How does a binder grip a surface made largely of loops and helix ends, where bare backbone and charged side chains lie beside hydrophobic ones? Polar groups that give up water need new partners, while nonpolar groups need a close fit. This is the problem facing a nanobody at a site on a molybdopterin-guanine dinucleotide biosynthesis protein B (MobB) domain-containing protein from Bacillales. All structures and binding changes here come from a computational model, not from measurement.

The target sequence: MDVNLPILQLAGYQNSGKTTAAQILIKRAVKEGFQLGSIKHHGHGGEPDGTRLTKDSHKHLQAGAAVSAVEGNGMLQLSNQKGHWTLDQLIVIYQGLEVDGILVEGYKMAHYSKIVMIGKQEDTLLLSELTNIVAVIRDKTVKIDETSFPVFTREEEEKYSRWFIDFLRG

The starting nanobody, numbered sequentially rather than by an antibody scheme: QVQLQESGGGLVQAGGSLRLSCAASGTISSISRTGWYRQAPGKEREFVATITRSGSTLYADSVKGRFTISRDNAKNTVYLQMNSLKPEDTAVYYCAVFIRGRGLTEYWGQGTQVTVSS

Computed backbone of the complex, before any changes:
């Protein structure tokens, strides 16, 4: 499947600053006039908080529908028989929407371009485990050897958000 | 190839209104969104407003409630209605169109001057 959108993951361990970085990048994209989509993996089991579920929405799946949609007031729920959605499936859905790019929080083992968040020294193992690393955002106390991609500290918000705008432009 | 022609700039008193127009021609079927940006003397170009094919809009905080972006598909023209103008709105206003791809392809107009006198 050819994906005709810039896609950037923010990958890292719990408490590495992913959510804060995501918010900074989204705010910068909006400030620059970009229509940005976002995806976050819900890390604990069960349904995401605040979702609307009714007995009628479950009945279509129970009857055998492969996928069931419920829409109201701009809130869309999609449910399937497997009980999960892959990142690739979510990106395909986004290709039908009016976005300029997609920021993905999580899914660290996926193959898209990613910023790796490094919160502490032992997290640097991710740099050898993950693929398609295009930048790093590190805690200031973490030492990282010379790399082929830019390395920012968490405090360098203007620099890494400007880098992100360049990434969206390609 | 997309060509853009801005019009509607000029001199106006604070509190007044202007409407900018951006007419697009060429291979316009691939445009995903159109926007207005501005550049004041000595400042970087900044975002003002954008509109998608479906009509979804986004505004810079500094212009919300005062500026309205709209589109006339029959004329392939995007408008920026600017009300309650302030001296700090003084800038060259640029129309830009954006085409999805591996990265965004951008086409820019030549700009139209807006000057708001106090």
């Amino acid at each position: 499947m050819d994906v005709n959108l810039p896609i950037l993951q923010l990958a890292g361990y719990q408490n590495s600053g992913k959510t804060t970085a995501a918010q900074i990048l989204i705010k910068r994209a909006v400030k620059e006039g970009f229509q940005l989509g976002s995806i976050k993996h819900h890390g604990h089991g069960g349904e995401p908080d605040g979702t609307r579920l009714t007995k009628d929405s479950h009945k279509h799946l129970q009857a055998g529908a492969a996928v069931s949609a419920v829409e109201g007031n701009g809130m869309l729920q999609l449910s399937n028989q497997k009980g999960h959605w892959t990142l690739d499936q979510l990106i395909v859905i986004y290709q039908g929407l009016e976005v300029d790019g997609i920021l993905v929080e999580g899914y660290k083992m996926a193959h898209y371009s990613k910023i790796v968040m490094i919160g502490k020294q032992e997290d640097t193992l991710l740099l050898s485990e993950l693929t398609n690393i295009v930048a790093v955002i590190r805690d200031k106390t973490v030492k990282i050897d010379e790399t082929s991609f830019p390395v920012f500290t968490r405090e360098e918000e203007e620099k890494y958000s400007r880098w992100f705008i360049d990434f969206l432009r390609g | 190839q997309v060509q853009l022609q801005e019009s509607g700039g000029g001199l106006v008193q604070a509190g007044g209104s202007l409407r900018l127009s951006c007419a697009a021609s060429g291979t316009i079927s691939s445009i995903s969104r159109t926007g207005w940006y501005r550049q004041a003397p000595g400042k970087e170009r900044e975002f003002v407003a954008t509109i998608t094919r479906s009509g979804s809009t986004l505004y810079a905080d500094s212009v919300k409630g005062r500026f309205t972006i709209s589109r006339d598909n029959a004329k392939n023209t995007v408008y920026l209605q600017m009300n309650s103008l302030k001296p700090e709105d003084t800038a060259v206003y640029y129309c830009a169109v954006f085409i999805r791809g591996r990265g965004l392809t951008e086409y820019w107009g030549q700009g139209t001057q807006v000057t708001v006198s106090s």

With p.Ser32Ile, is binding to the target tightened or loosened?

Result: Seemingly neither, in the model. Serine and isoleucine at this CDR1 position both only graze the target's Asp100, and contacts shift elsewhere without net benefit. The starting design remains the running best.

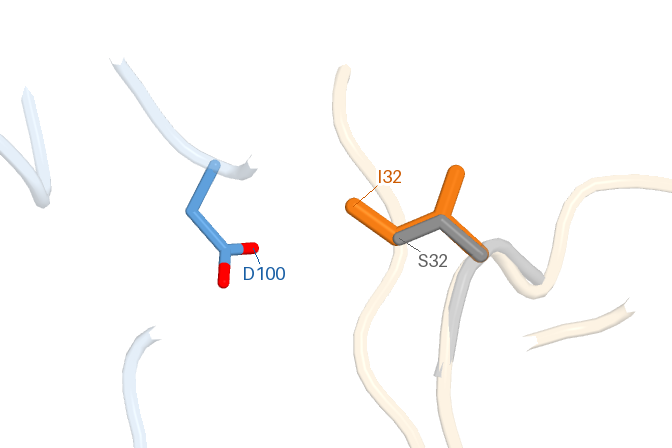
The p.Ser32Ile swap beside target Asp100, with the old side chain gray, the new one orange and target residues blue. In every panel, a dashed line is a polar contact in that particular model; a bond that most other predictions lack is treated as absent in the text.

True or false: p.Gly101Arg strengthens binding to the target?

Result: False; predicted binding is essentially unchanged. Gly101 in CDR3 skims target Asn4, Leu5 and Pro6. Arginine adds packing against target Met1 and a backbone hydrogen bond with Asn4, so extra contacts need not mean a better design.

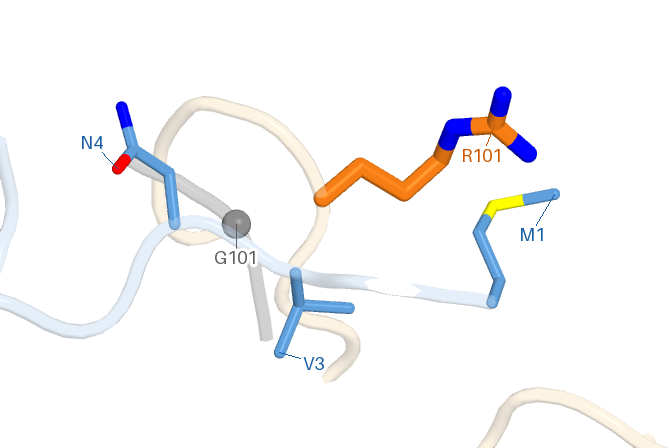
The p.Gly101Arg swap with target Met1, Val3 and Asn4.

If p.Arg33Gln were made, would you expect a stronger or weaker binder?

Result: Much weaker, by prediction. Arg33 in CDR1 forms a salt bridge with target Asp100, rests against it, and hydrogen-bonds to the backbone of target Gly33. Glutamine is shorter and uncharged, which may be why the variant finds no reliable binding position.

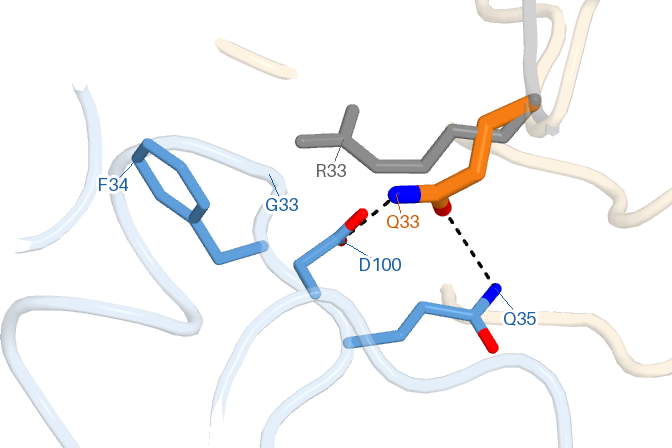
The p.Arg33Gln swap with target Gly33, Phe34, Gln35 and Asp100.

Is this binder improved by p.Arg33Tyr/p.Gly103Asp?

Result: It appears not; computed binding worsens sharply, and no convincing complex forms. Tyrosine cannot make the salt bridge, while aspartate puts negative charge where CDR3 brushes target Leu168, Arg169 and Gly170. Either swap could be responsible.

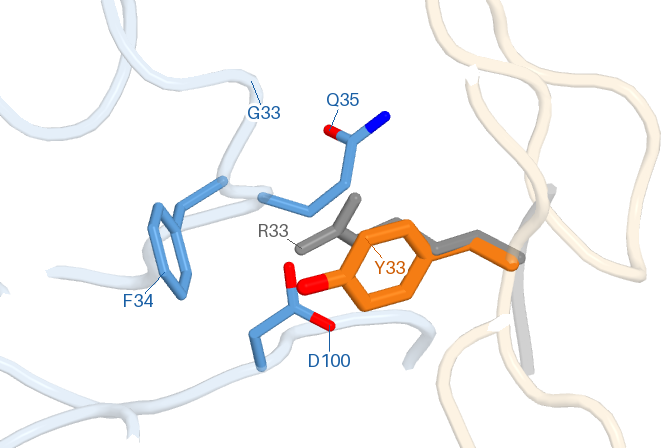
The p.Arg33Tyr swap, laid onto the earlier pose, with target Gly33 and Asp100.

Does p.Arg33Ile tighten or loosen binding?

Result: It loosens it greatly, by the look of the model, which cannot place this variant with confidence. A hydrocarbon side chain supplies neither arginine's charge nor its hydrogen bond.

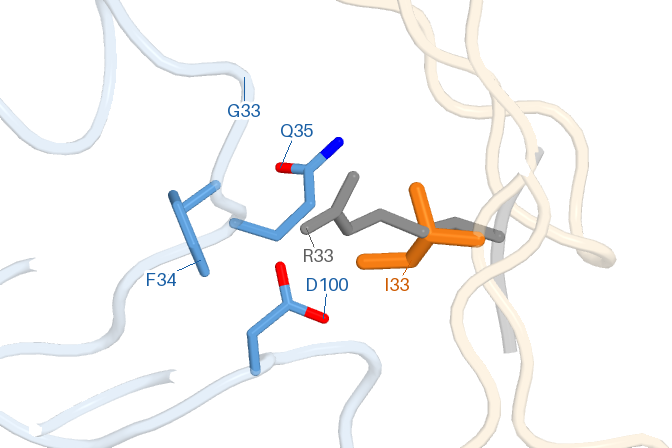
The p.Arg33Ile swap, laid onto the earlier pose, with target Gly33 and Asp100.

True or false: p.Ser32Pro strengthens binding?

Result: False; modelled binding stays about the same. Proline gives up serine's faint touch on target Asp100 and finds no lasting partner, suggesting that serine contributes little here.

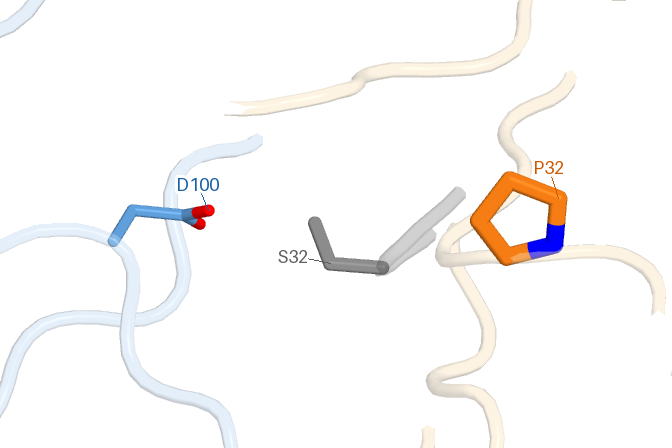
The p.Ser32Pro swap beside target Asp100.

Would p.Leu104Val make a stronger or weaker binder?

Result: Neither; the prediction is comparable to before. Leu104 in CDR3 lies against target Phe34 and Asp100. The smaller valine loses Phe34 but gains a backbone hydrogen bond with target Leu168, perhaps an even trade.

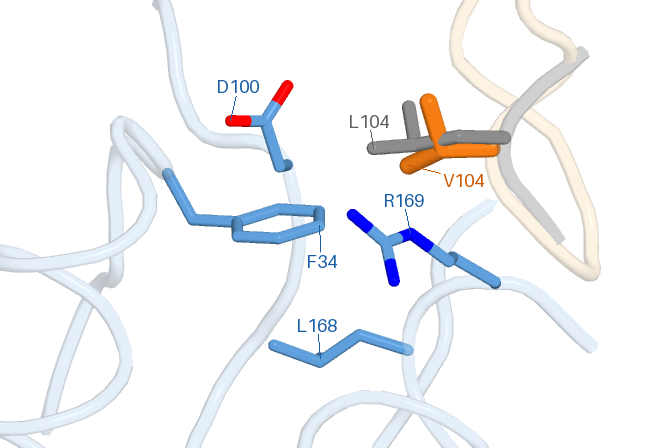
The p.Leu104Val swap with target Phe34, Asp100, Leu168 and Arg169.

Is this binder improved by p.Gly103Lys?

Result: It appears so; predicted binding improves. Glycine hardly reaches the target's last residues, whereas lysine settles against Gly170. The binder's Arg100 also moves its hydrogen bonds from the backbone of target Gln95 and Leu97 to that of Asp100 and Leu168, so the benefit may involve more of CDR3. Lys103 is carried forward in the new running best.

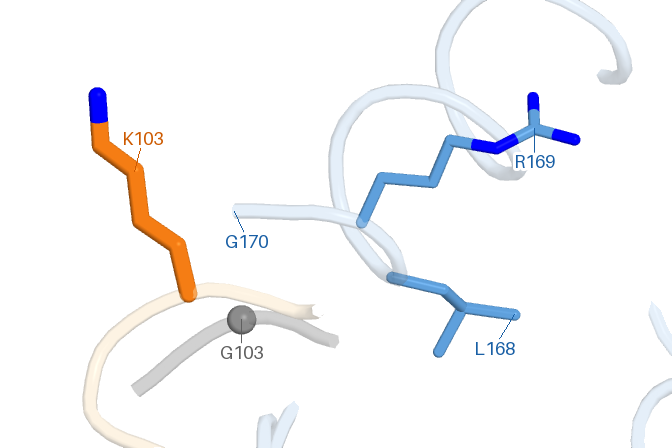
The p.Gly103Lys swap with target Leu168, Arg169 and Gly170.

With p.Leu104Ser, is binding tightened or loosened?

Result: Loosened, according to the model. In the running best, Leu104 presses against target Phe34 and Arg169. Serine still hydrogen-bonds to the Arg169 backbone but loses that packing, and the binder's Arg100 returns to its former partners. Position 104 seems to need nonpolar bulk.

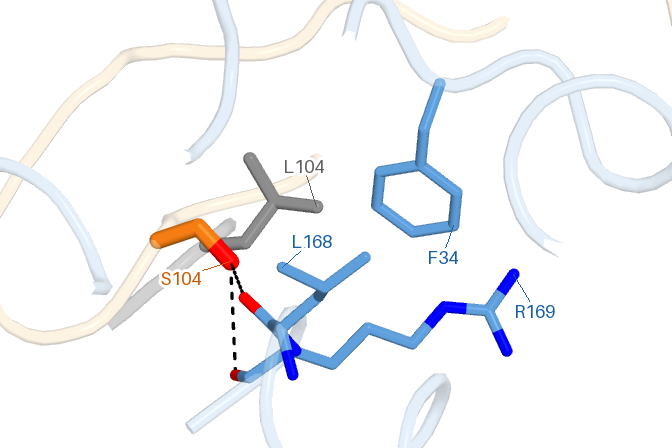
The p.Leu104Ser swap with target Phe34, Leu168 and Arg169.

True or false: p.Leu58Ala strengthens binding?

Result: False; computed binding is essentially unchanged. Leu58 in CDR2 sits against target Val30 and Gly33, while alanine merely grazes Gln35. The leucine's packing is apparently worth little.

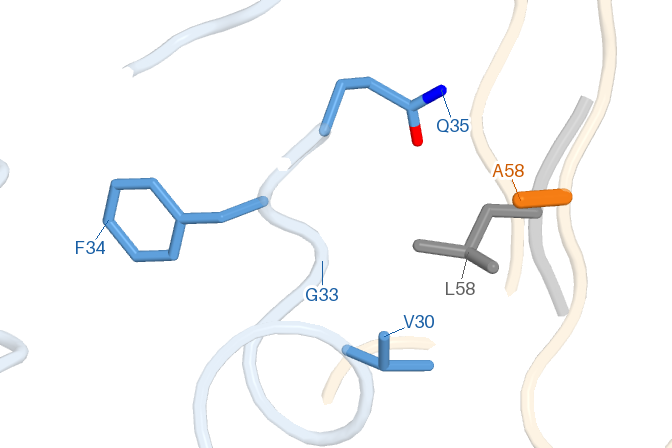
The p.Leu58Ala swap with target Val30, Gly33, Phe34 and Gln35.

If p.Leu58Arg/p.Leu104Ile were made, would you call the binder stronger or weaker?

Result: Stronger, by prediction. Where leucine offers only packing, Arg58 hydrogen-bonds to target Gln35 and to the backbone of Val30, Gly33 and Phe34. Arginine's several donors suit the free carbonyls typical of a helix end.

The binder's Ile104 keeps contact with target Phe34 and exchanges Arg169 for packing against Asp100 and Leu168, with backbone hydrogen bonds to Leu168 and Gly170. Neither swap can be credited alone, and both join Lys103 in the running best.

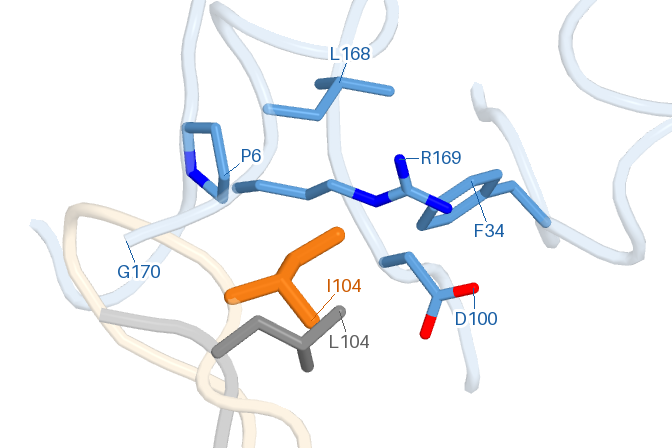
The p.Leu104Ile swap with target Phe34, Asp100, Leu168 and Gly170.

Is this binder improved by p.Arg33Thr?

Result: It appears not; modelled binding is far worse. Threonine scarcely reaches target Gln35 and Asp100, and both the salt bridge and the bond to target Gly33 disappear. The binder's Arg58 also loses part of its hold. A new hydrogen bond from its Ser32 to target Asp100 evidently cannot compensate.

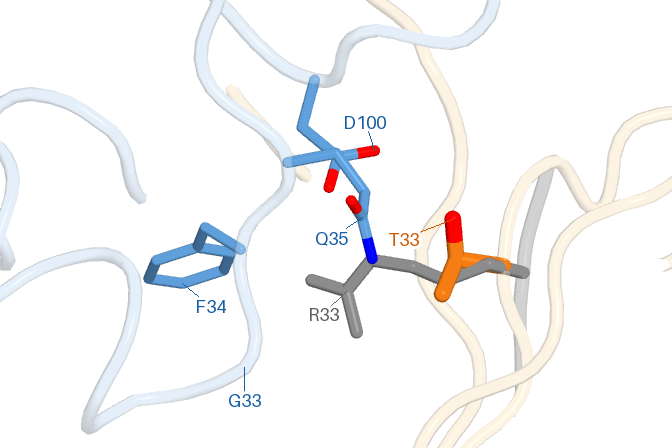
The p.Arg33Thr swap with target Gly33, Phe34, Gln35 and Asp100.

With p.Gly101Arg made on the present running best, is binding tightened or loosened?

Result: Greatly loosened, by the look of the prediction. Arginine makes a backbone hydrogen bond with target Leu5, while the binder's framework Phe47 loses contact with target Lys31. These small changes do not explain so large a drop. A swap tolerated in one design can be costly in another.

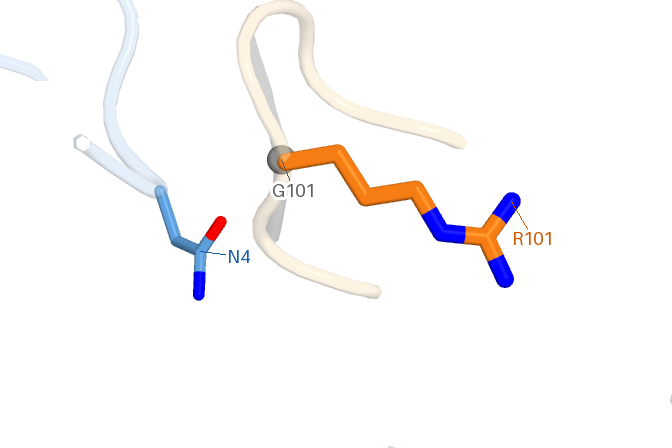
The p.Gly101Arg swap beside target Asn4.

True or false: p.Gly101Val/p.Arg102Ile strengthens binding?

Result: False; predicted binding gets much weaker, with no dependable arrangement of the complex. Both original residues only skim the target loop from Val3 to Pro6. Two β-branched side chains may restrict the shape of CDR3, or the lost charge may matter, but the effects cannot be separated.

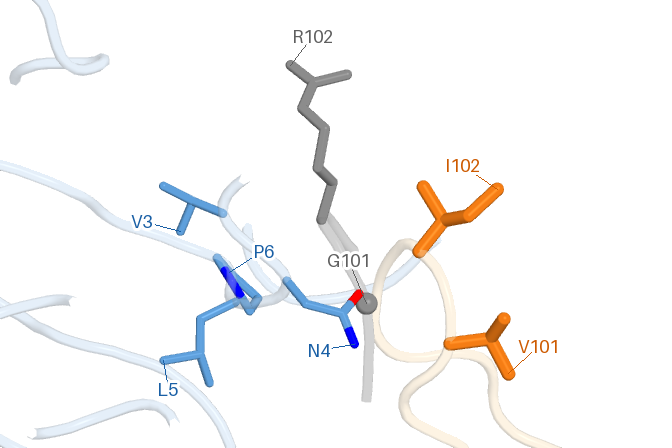
The p.Gly101Val/p.Arg102Ile swaps, laid onto the earlier pose, with target Val3, Asn4, Leu5 and Pro6.

Would p.Arg58Leu/p.Lys103Gly give a stronger or weaker binder?

Result: Far weaker, in the model. Leucine forfeits the hydrogen bonds of Arg58. Glycine loses the hold of Lys103, which by now bonds to the backbone of target Phe167 and lies along Arg169 and Gly170. Only Ile104 distinguishes this variant from the start, so it cannot sustain the gains by itself.

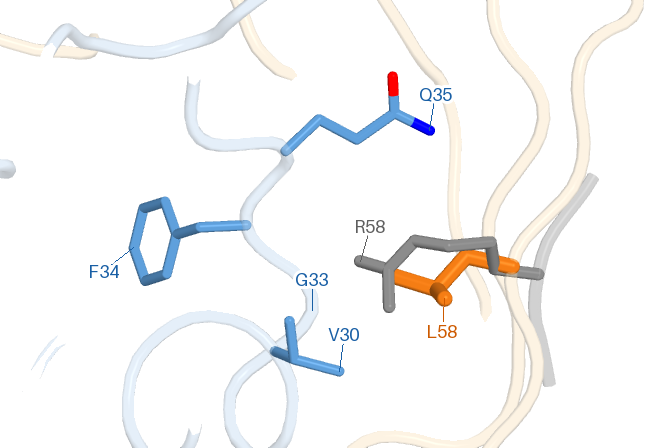
The p.Arg58Leu swap with target Val30, Gly33, Phe34 and Gln35.

Is this binder improved by p.Ser32His?

Result: It appears so; computed binding improves. Where serine just brushes target Asp100, histidine leans against Glu98 and hydrogen-bonds to the backbone of Val99. Its ring combines reach with polar atoms, which plausibly explains a gain not seen with isoleucine or proline, although those swaps belong to an earlier design. His32 enters the running best.

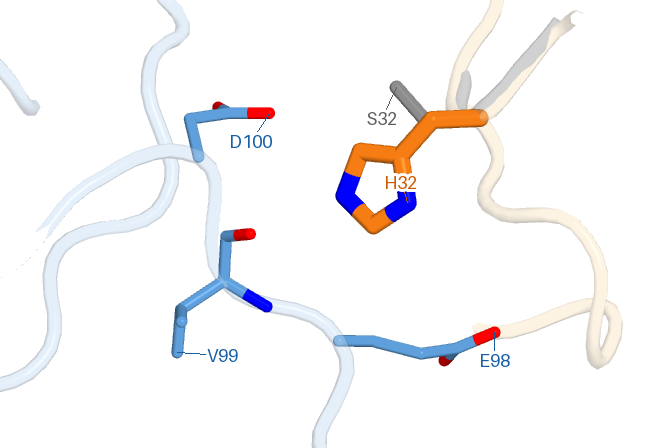
The p.Ser32His swap with target Glu98, Val99 and Asp100.

With p.Gly101Leu/p.Ile104Val, is binding tightened or loosened?

Result: Loosened a great deal, by prediction. Leucine loses the backbone hydrogen bond that Gly101 now makes with target Leu5. Valine keeps only target Asp100, giving up packing against Pro6, Phe34 and Leu168 along with the backbone bonds of Ile104. A new salt bridge from the binder's Arg102 to target Asp2 does not make up the difference, and either swap may be to blame.

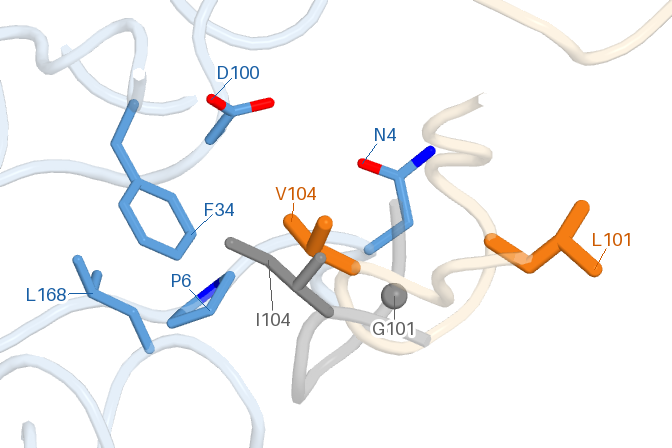
The p.Gly101Leu/p.Ile104Val swaps with target Asn4, Pro6, Phe34, Asp100 and Leu168.

The best design overall carries p.Ser32His/p.Leu58Arg/p.Gly103Lys/p.Leu104Ile. It is predicted to bind far better than the start, with a confidently modelled interface.

Its sequence: QVQLQESGGGLVQAGGSLRLSCAASGTISSIHRTGWYRQAPGKEREFVATITRSGSTRYADSVKGRFTISRDNAKNTVYLQMNSLKPEDTAVYYCAVFIRGRKITEYWGQGTQVTVSS

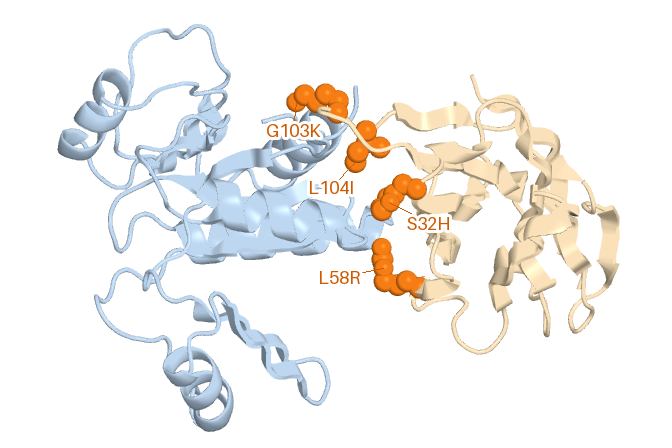
The whole final complex, with the target pale blue, the binder pale orange and side chains that differ from the start as orange spheres.

For this target, the predictions favor side chains that reach exposed backbone and pair with surface charges. The clearest case is the binder's Arg33, which links target Asp100 and Gly33; every variant lacking it fares far worse. They also favor histidine at binder position 32, lysine at 103 against the target's final residues, and arginine at 58 together with isoleucine at 104, the first supplying hydrogen bonds and the second nonpolar packing around target Phe34.

Other modelled contacts are untested by swaps. The binder's Thr52, Arg53 and Ser54 hydrogen-bond to target Glu98, its Arg100 bonds to nearby target backbone, and its Glu44 and Glu106 pair with target Arg162 and Arg169, respectively.

The predictions argue against replacing the binder's Arg33, putting a small polar side chain such as serine at 104, or removing Arg58 and Lys103 together. Once the surrounding CDR3 carries Lys103 and Ile104, they also favor leaving glycine at 101.